Student: The target is MDN2-binding protein C-terminal domain-containing protein.

Target sequence: MLREVVCKTLHRHGIQEDHPCFTACSQRLFDISKFFLKDLKTSRGLYDEMKKAATNNVKQVIQWELDKQKK

Starting nanobody, numbered sequentially along the chain: QVQLQESGGGLVQPGGSLRLSCAASGFTFRNYGSYWVRQAPEKGLEWVSTISYDGSYKYYADSVKGRFTVSRDNAKNTLYLQMNSLKPEDAAQYYCAKESRLSSGSYIFYRGQGTQVTVSS

Structure prediction before any mutation:
């Protein structure tokens, strides 16, 4: 579920599977989203919380990975 | 043991400023990127800012861009967040966080206990 949300979020921001940063962005966005979700006490609304966590973090994840590739 | 201790929170009027500090210990601080996140009552965690391990890259949430400045002093093992032009919506518990990369390629994140920022007239 979270992997699919991460993938769709990256797609909406122009990072498709063939993009050089996709694997790195996917892994980092997945793990940071888990960090934001770990205090959730219930599975009610979990999918909406997953979308929120991924959406709120995706821009900084993409920019970070792009900046690393430039050195 | 990884330890992060936030301080510098308090009560401030709208338009005011605060400087938060995060003391890091139990790991080589200068090798890791750092984050500021916040949580308002009955809300989820919200990302605020990120700074690279050497301070060369800094990133901000749109809601704080232009008002907040993240910085770090690797010699003192300390992360900072300068908050200017504070608004009532900035009121929250603020946490610093550290990422670690495992050999598997996964990341894990640690945070401290937080420091409270209250904005009221």
């Amino acid at each position: 579920m979270l992997r699919e949300v991460v993938c769709k979020t990256l797609h909406r921001h122009g990072i498709q599977e063939d993009h050089p940063c996709f694997t790195a962005c996917s892994q980092r966005l997945f793990d940071i989203s888990k960090f934001f979700l770990k205090d959730l006490k219930t599975s009610r609304g979990l999918y909406d919380e997953m979308k929120k966590a991924a959406t709120n973090n995706v821009k900084q994840v993409i920019q970070w990975e792009l900046d690393k590739q430039k050195k | 043991q990884v330890q992060l201790q936030e301080s510098g929170g308090g009560l401030v009027q709208p338009g005011g400023s605060l400087r938060l500090s995060c003391a890091a210990s139990g790991f080589t601080f200068r090798n890791y990127g750092s984050y500021w996140v916040r949580q308002a009552p009955e809300k989820g965690l919200e990302w605020v800012s990120t700074i690279s391990y050497d301070g060369s890259y800094k990133y901000y949430a749109d809601s704080v861009k232009g008002r907040f400045t993240v910085s770090r002093d690797n010699a003192k093992n300390t992360l900072y967040l300068q908050m200017n032009s504070l608004k009532p919506e900035d009121a929250a518990q603020y946490y610093c966080a550290k990422e670690s990369r495992l050999s598997s390629g996964s990341y894990i994140f640690y945070r401290g206990q937080g420091t409270q920022v209250t904005v009221s007239s």

Tutor: All structures and binding outcomes here are predictions, with no experiment behind them.

Student: What happens with F29S and G33A in the binder's CDR1, plus R101K and I108E in CDR3?

Tutor: Computed binding goes up, and this variant becomes the template. Binder G33 only grazes target W64, whereas alanine's methyl group rests against it. Binder R101 sits near the likewise positive target K68, while K101 has no lasting contact. Positions 29 and 108 make none before or after. Added packing and reduced repulsion are both plausible causes, but neither is isolated.

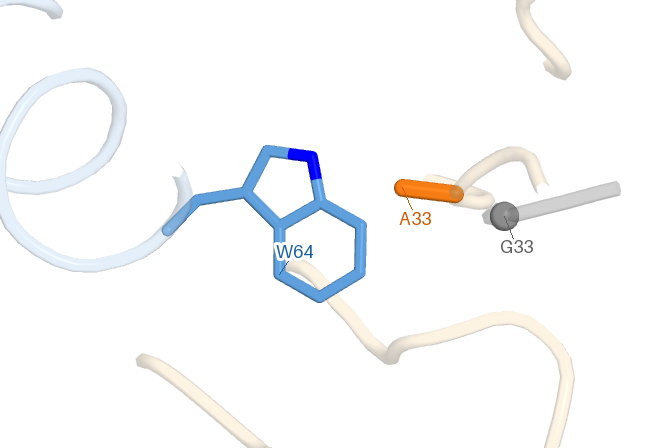
G33A beside target W64, with the old side chain in gray, the new one in orange and target residues in blue. Here and below, any dashes link polar atoms that lie close in one sampled model; the discussion ignores those that don't recur across predictions.

Student: What about D54W in CDR2 with E99Q in CDR3?

Tutor: That is a far poorer predicted binder, so the template stays. Binder D54 and E99 form salt bridges with target K71 and R28, respectively, and both mutations remove a negative charge. Losing those pairings may be the cause, though the variant cannot be placed reliably on the target.

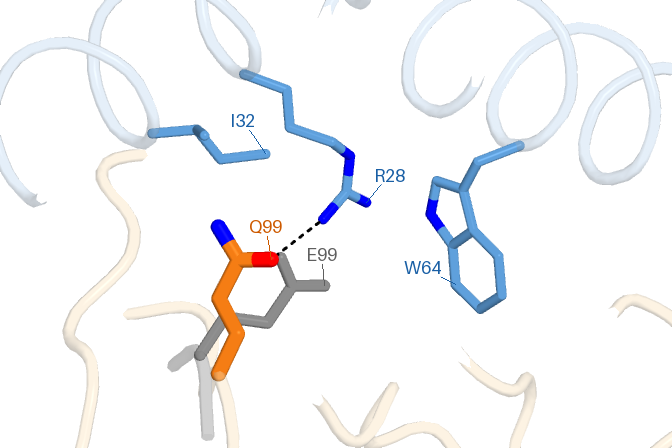
E99Q with target R28, I32 and W64.

Student: And Y57A in CDR2 with F109M in CDR3?

Tutor: Computed binding goes down, and neither is kept. Binder Y57 lies against target D67 and K71, while binder F109 covers target D31, I32 and F35. The new contacts are uncertain, but a methyl group and a flexible methionine probably replace two broad rings poorly.

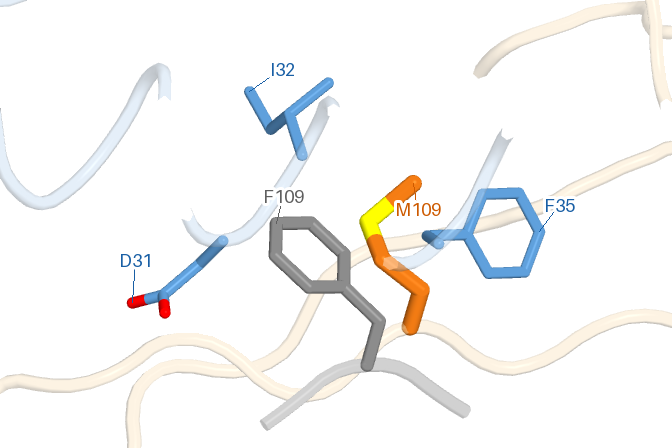
F109M with target D31, I32 and F35.

Student: How does Y32D in CDR1 fare alone?

Tutor: It is predicted to be helpful and joins the template. The tyrosine has no stable target contact, and the aspartate only brushes target W64. Binder Y35 also loses its hydrogen bond to target R28, so the contacts do not explain the gain.

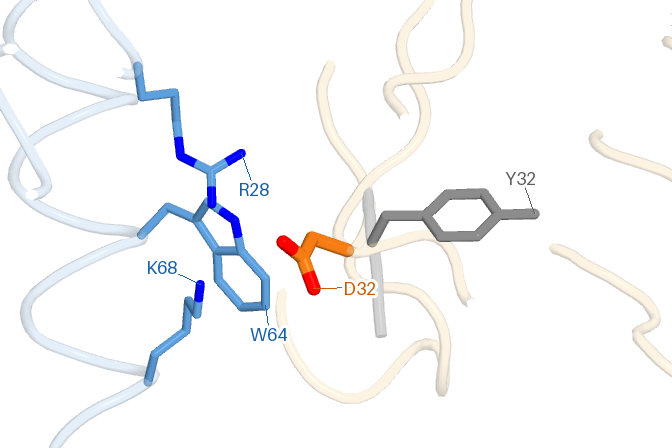
Y32D with target R28, W64 and K68.

Student: Suppose Y35T, Y57Q, Y107V and F109L come together, spanning all three CDRs?

Tutor: Computed binding drops sharply, and the template is unchanged. Binder Y35 normally meets target I32, and binder Y107 lies along target Q27, R28 and D31, hydrogen bonding to R28. With Y57 and F109 replaced too, four contacting rings become smaller side chains. No dependable bound arrangement emerges, perhaps because so much packing surface is gone.

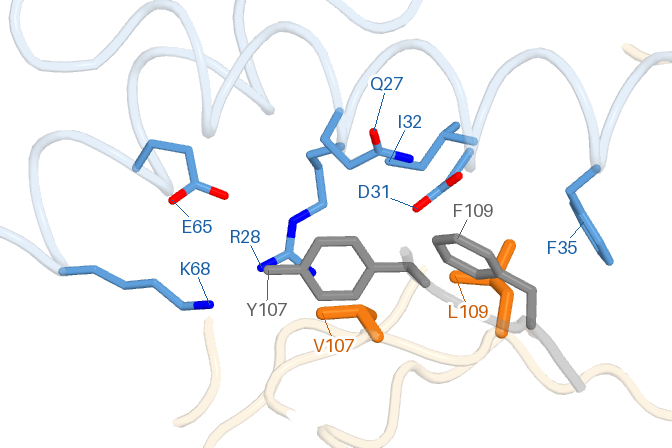
Y107V and F109L with target Q27, R28, D31, I32 and F35.

Student: What do Y35D and Y107K do?

Tutor: They are predicted to be very harmful and are dropped. The variant's placement is unclear, but in the template's geometry the aspartate would face hydrophobic target I32, and the lysine would approach positive target R28. Either mismatch could contribute.

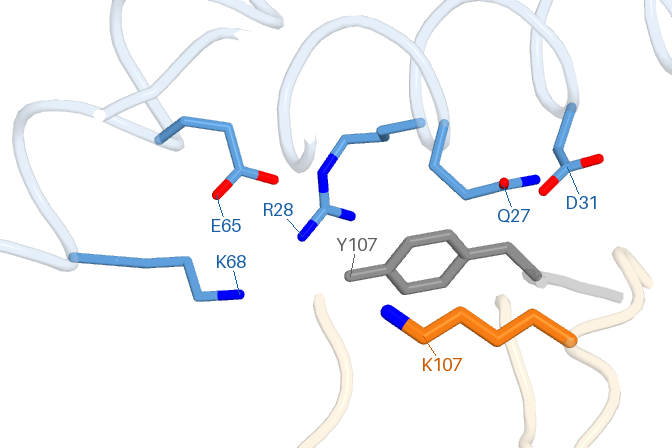
Y107K laid onto the template's pose, with target Q27, R28 and D31.

Student: How about Y59L in CDR2 with F109K?

Tutor: This is a much poorer predicted binder, so it is set aside. Binder Y59 rests on target Q63 and W64 and hydrogen bonds to target D67, which leucine's side chain cannot do. Lysine at 109 would bring charge toward hydrophobic target I32 and F35. Both explanations are inferences, since the modelled complex is unreliable.

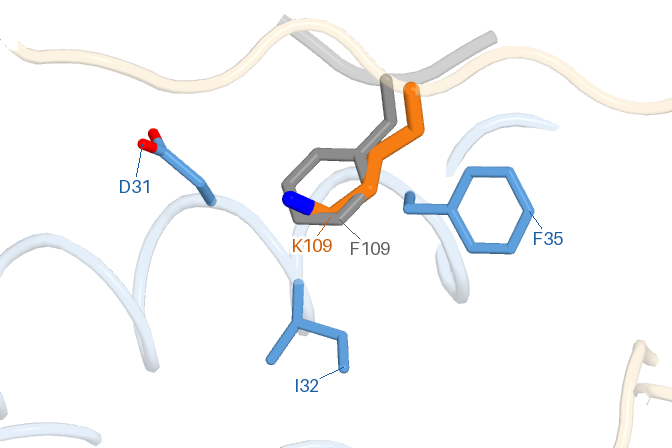
F109K with target D31, I32 and F35.

Student: What follows from S56G, Y57V and Y59V in CDR2, with S106R in CDR3?

Tutor: Computed binding falls steeply, and none is carried forward. Glycine loses binder S56's hydrogen bond to target K71. Binder V57 keeps target W64 but loses D67 and K71, and binder V59 meets only target Q60.

Where binder S106 skims the surface, arginine lies against target Q27, F30 and D31 and forms a salt bridge with D31. It also approaches positive target R3 and K34. That repulsion, the CDR2 losses or both seem to outweigh the new contacts.

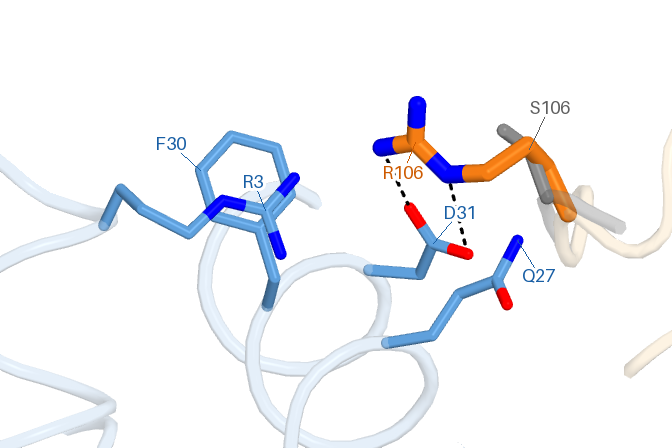
S106R with target R3, Q27, F30 and D31.

Student: And A97M with F109A, both in CDR3?

Tutor: The pair is predicted to be strongly harmful, so the template stands. Binder A97 and F109 both touch target F35. Methionine might crowd that spot while alanine leaves a hollow, but there is no trustworthy structure to check this against.

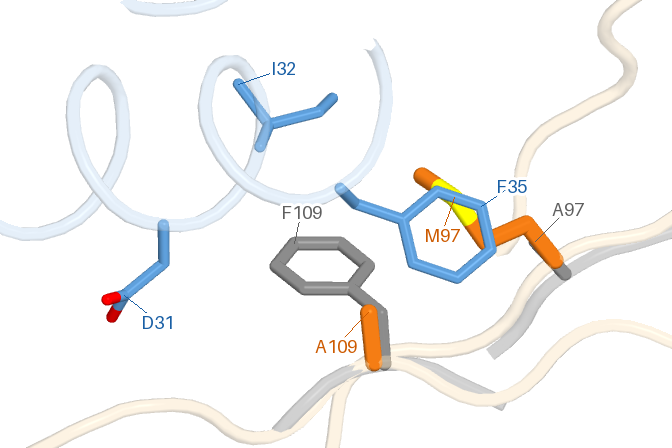
F109A and A97M with target D31, I32 and F35.

Student: What about Y57E with F109I?

Tutor: Computed binding goes far down, and both are discarded. In this template, binder Y57 contacts target W64, D67 and K71, so glutamate could be repelled by D67. Isoleucine keeps position 109 hydrophobic but lacks a flat ring. Where either new side chain settles is uncertain.

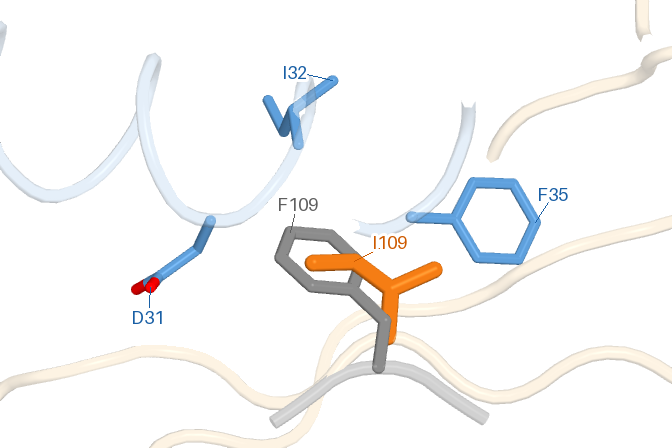
F109I with target D31, I32 and F35.

Student: What comes of R30S in CDR1 and S100R in CDR3?

Tutor: They give a better predicted binder, which becomes the template. Neither position holds a target contact before or after, but binder Y53 now settles against target W64. An indirect effect on loop shape is possible, and neither mutation can take the credit alone.

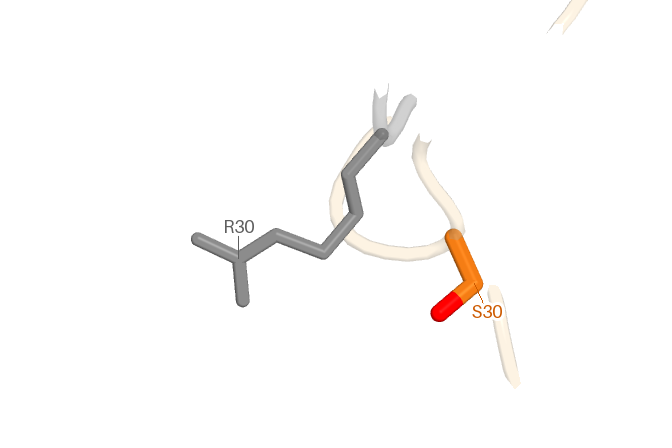
R30S, with no target residue near enough to draw.

Student: How do Y35V and E99W fare?

Tutor: They are predicted to be highly harmful and are not kept. Valine has less reach toward target I32, and bulky, neutral tryptophan cannot replace the salt bridge to target R28. These are plausible costs, although the variant has no well-defined position on the target.

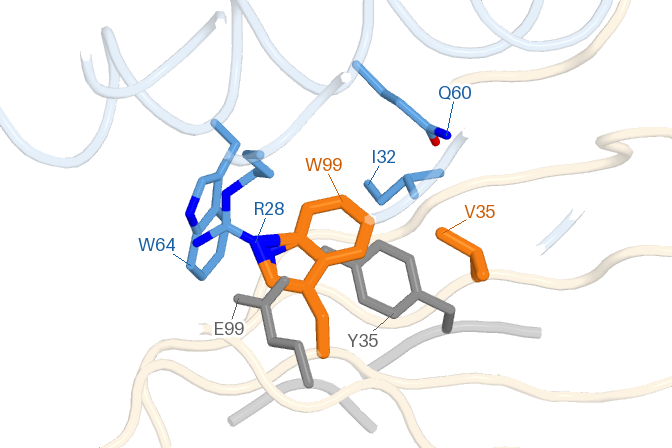
E99W and Y35V with target R28, I32, Q60 and W64.

Student: What does Y59V do by itself?

Tutor: Computed binding goes down a long way, so the tyrosine stays. Valine gives up the packing against target Q63 and W64 and the hydrogen bond to D67, and hardly reaches target Q60. Nearby, binder Y57 picks up target Q63, while binder Y53 leaves target W64. This single mutation shows that position 59 matters in the predictions, without separating the ring's role from the hydroxyl's.

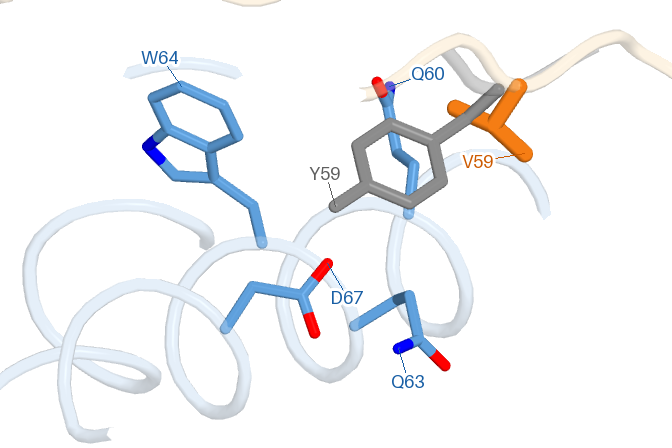
Y59V with target Q60, Q63, W64 and D67.

Student: And N31S in CDR1, together with S56Y, Y57K and Y107M?

Tutor: That variant is a far poorer predicted binder, and the template holds. Binder positions 31 and 56 lose faint contacts, and binder K57 keeps target D67 but not W64. Binder M107 retains the backbone hydrogen bond to target D31, yet loses target Q27 and the hydrogen bond to R28.

Elsewhere, binder Y35 and W47 gain hydrogen bonds and binder T50 meets target W64, while binder Y35 and Y53 lose their packing. The gains apparently cannot offset the lost aromatic contacts.

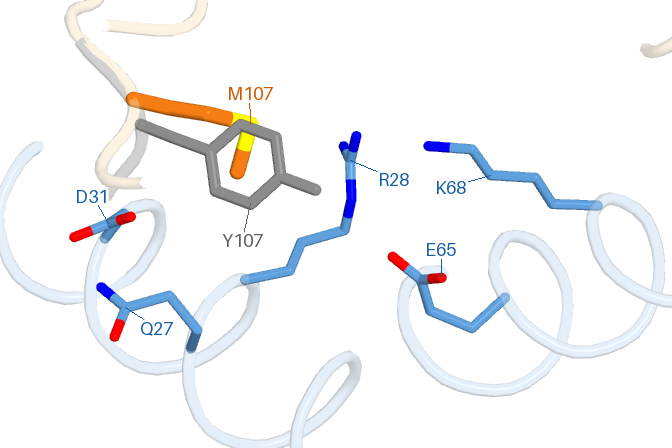
Y107M with target Q27, R28 and D31.

Student: What about Y53F, E99D, S106T and Y107A?

Tutor: Computed binding declines heavily, so none is adopted. Binder D99 still pairs with target R28, and binder T106 remains peripheral. Binder A107 keeps target D31 but loses Q27 and R28, while binder F53 and Y57 both lack the template's contact with target W64. Preserving the salt bridge seems insufficient when packing is lost on both patches.

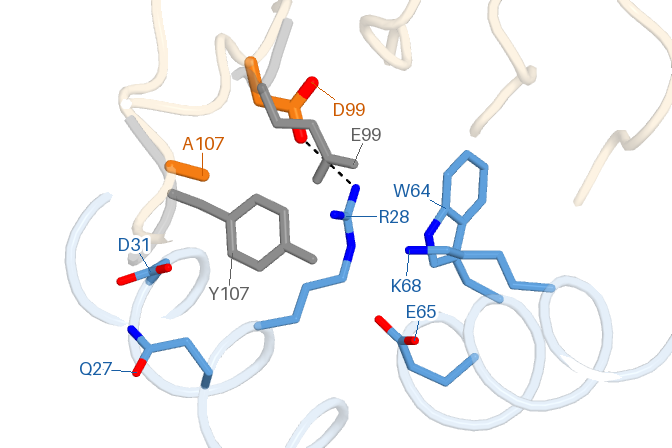
Y107A and E99D with target Q27, R28, D31 and W64.

Student: And Y107W alone?

Tutor: It is predicted to be harmless, with about the same computed binding, so the template keeps tyrosine. Tryptophan preserves the packing along target Q27, R28 and D31 and the backbone hydrogen bond to D31, but loses the hydrogen bond to R28. This suggests that a broad aromatic face matters more here than the hydroxyl.

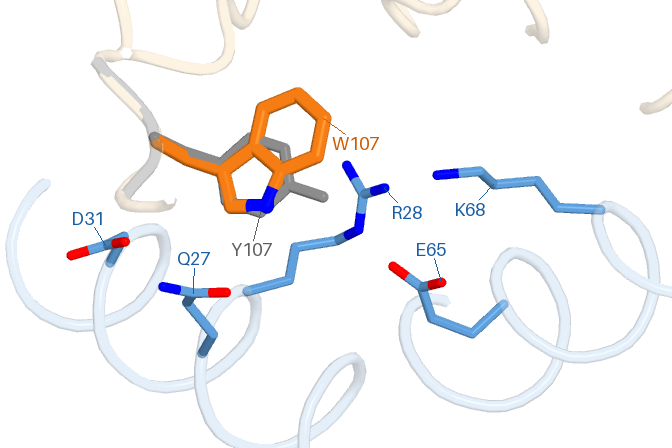
Y107W with target Q27, R28 and D31.

Student: Which design comes out best overall?

Tutor: The template carrying F29S, R30S, Y32D, G33A, S100R, R101K and I108E. It is a far better predicted binder than the start, and its interface is modelled with moderate confidence.

Final sequence: QVQLQESGGGLVQPGGSLRLSCAASGFTSSNDASYWVRQAPEKGLEWVSTISYDGSYKYYADSVKGRFTVSRDNAKNTLYLQMNSLKPEDAAQYYCAKERKLSSGSYEFYRGQGTQVTVSS

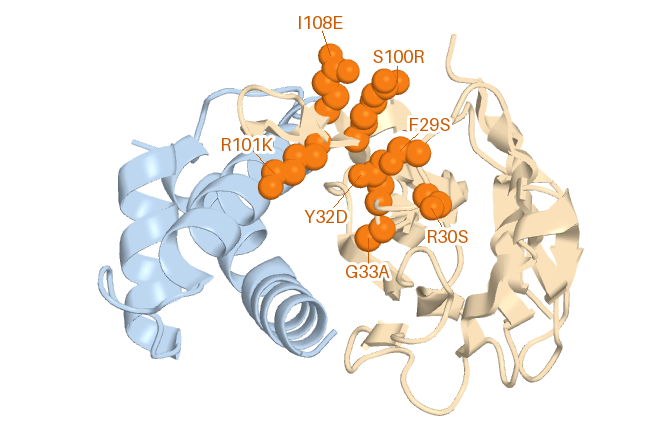
The whole final complex, with the target in pale blue, the binder in pale orange and side chains that differ from the start as orange spheres.

Student: So what does this target want from a binder?

Tutor: The predictions favor aromatic cover on two patches. Around target Q63, W64 and D67, binder Y59 has the clearest support, accompanied by Y53, Y57 and a small alanine at 33. Across target Q27, R28, D31, I32 and F35, they favor tyrosine or tryptophan at binder 107, with Y35, F109 and a compact A97. Every variant replacing Y35, Y57 or F109 lowers computed binding, though always alongside other mutations.

The favored design also pairs binder E99 with target R28, binder D54 with target K71, and binder R111 with target D39. Hydrophobic framework residues V37, L45 and W47 cover target F36, although no variant tests them or R111.

The predictions argue against shrinking the contacting rings, replacing them with charged side chains or neutralizing the acidic salt-bridge partners. They favor keeping that core and adjusting loop positions with little or unfavorable target contact.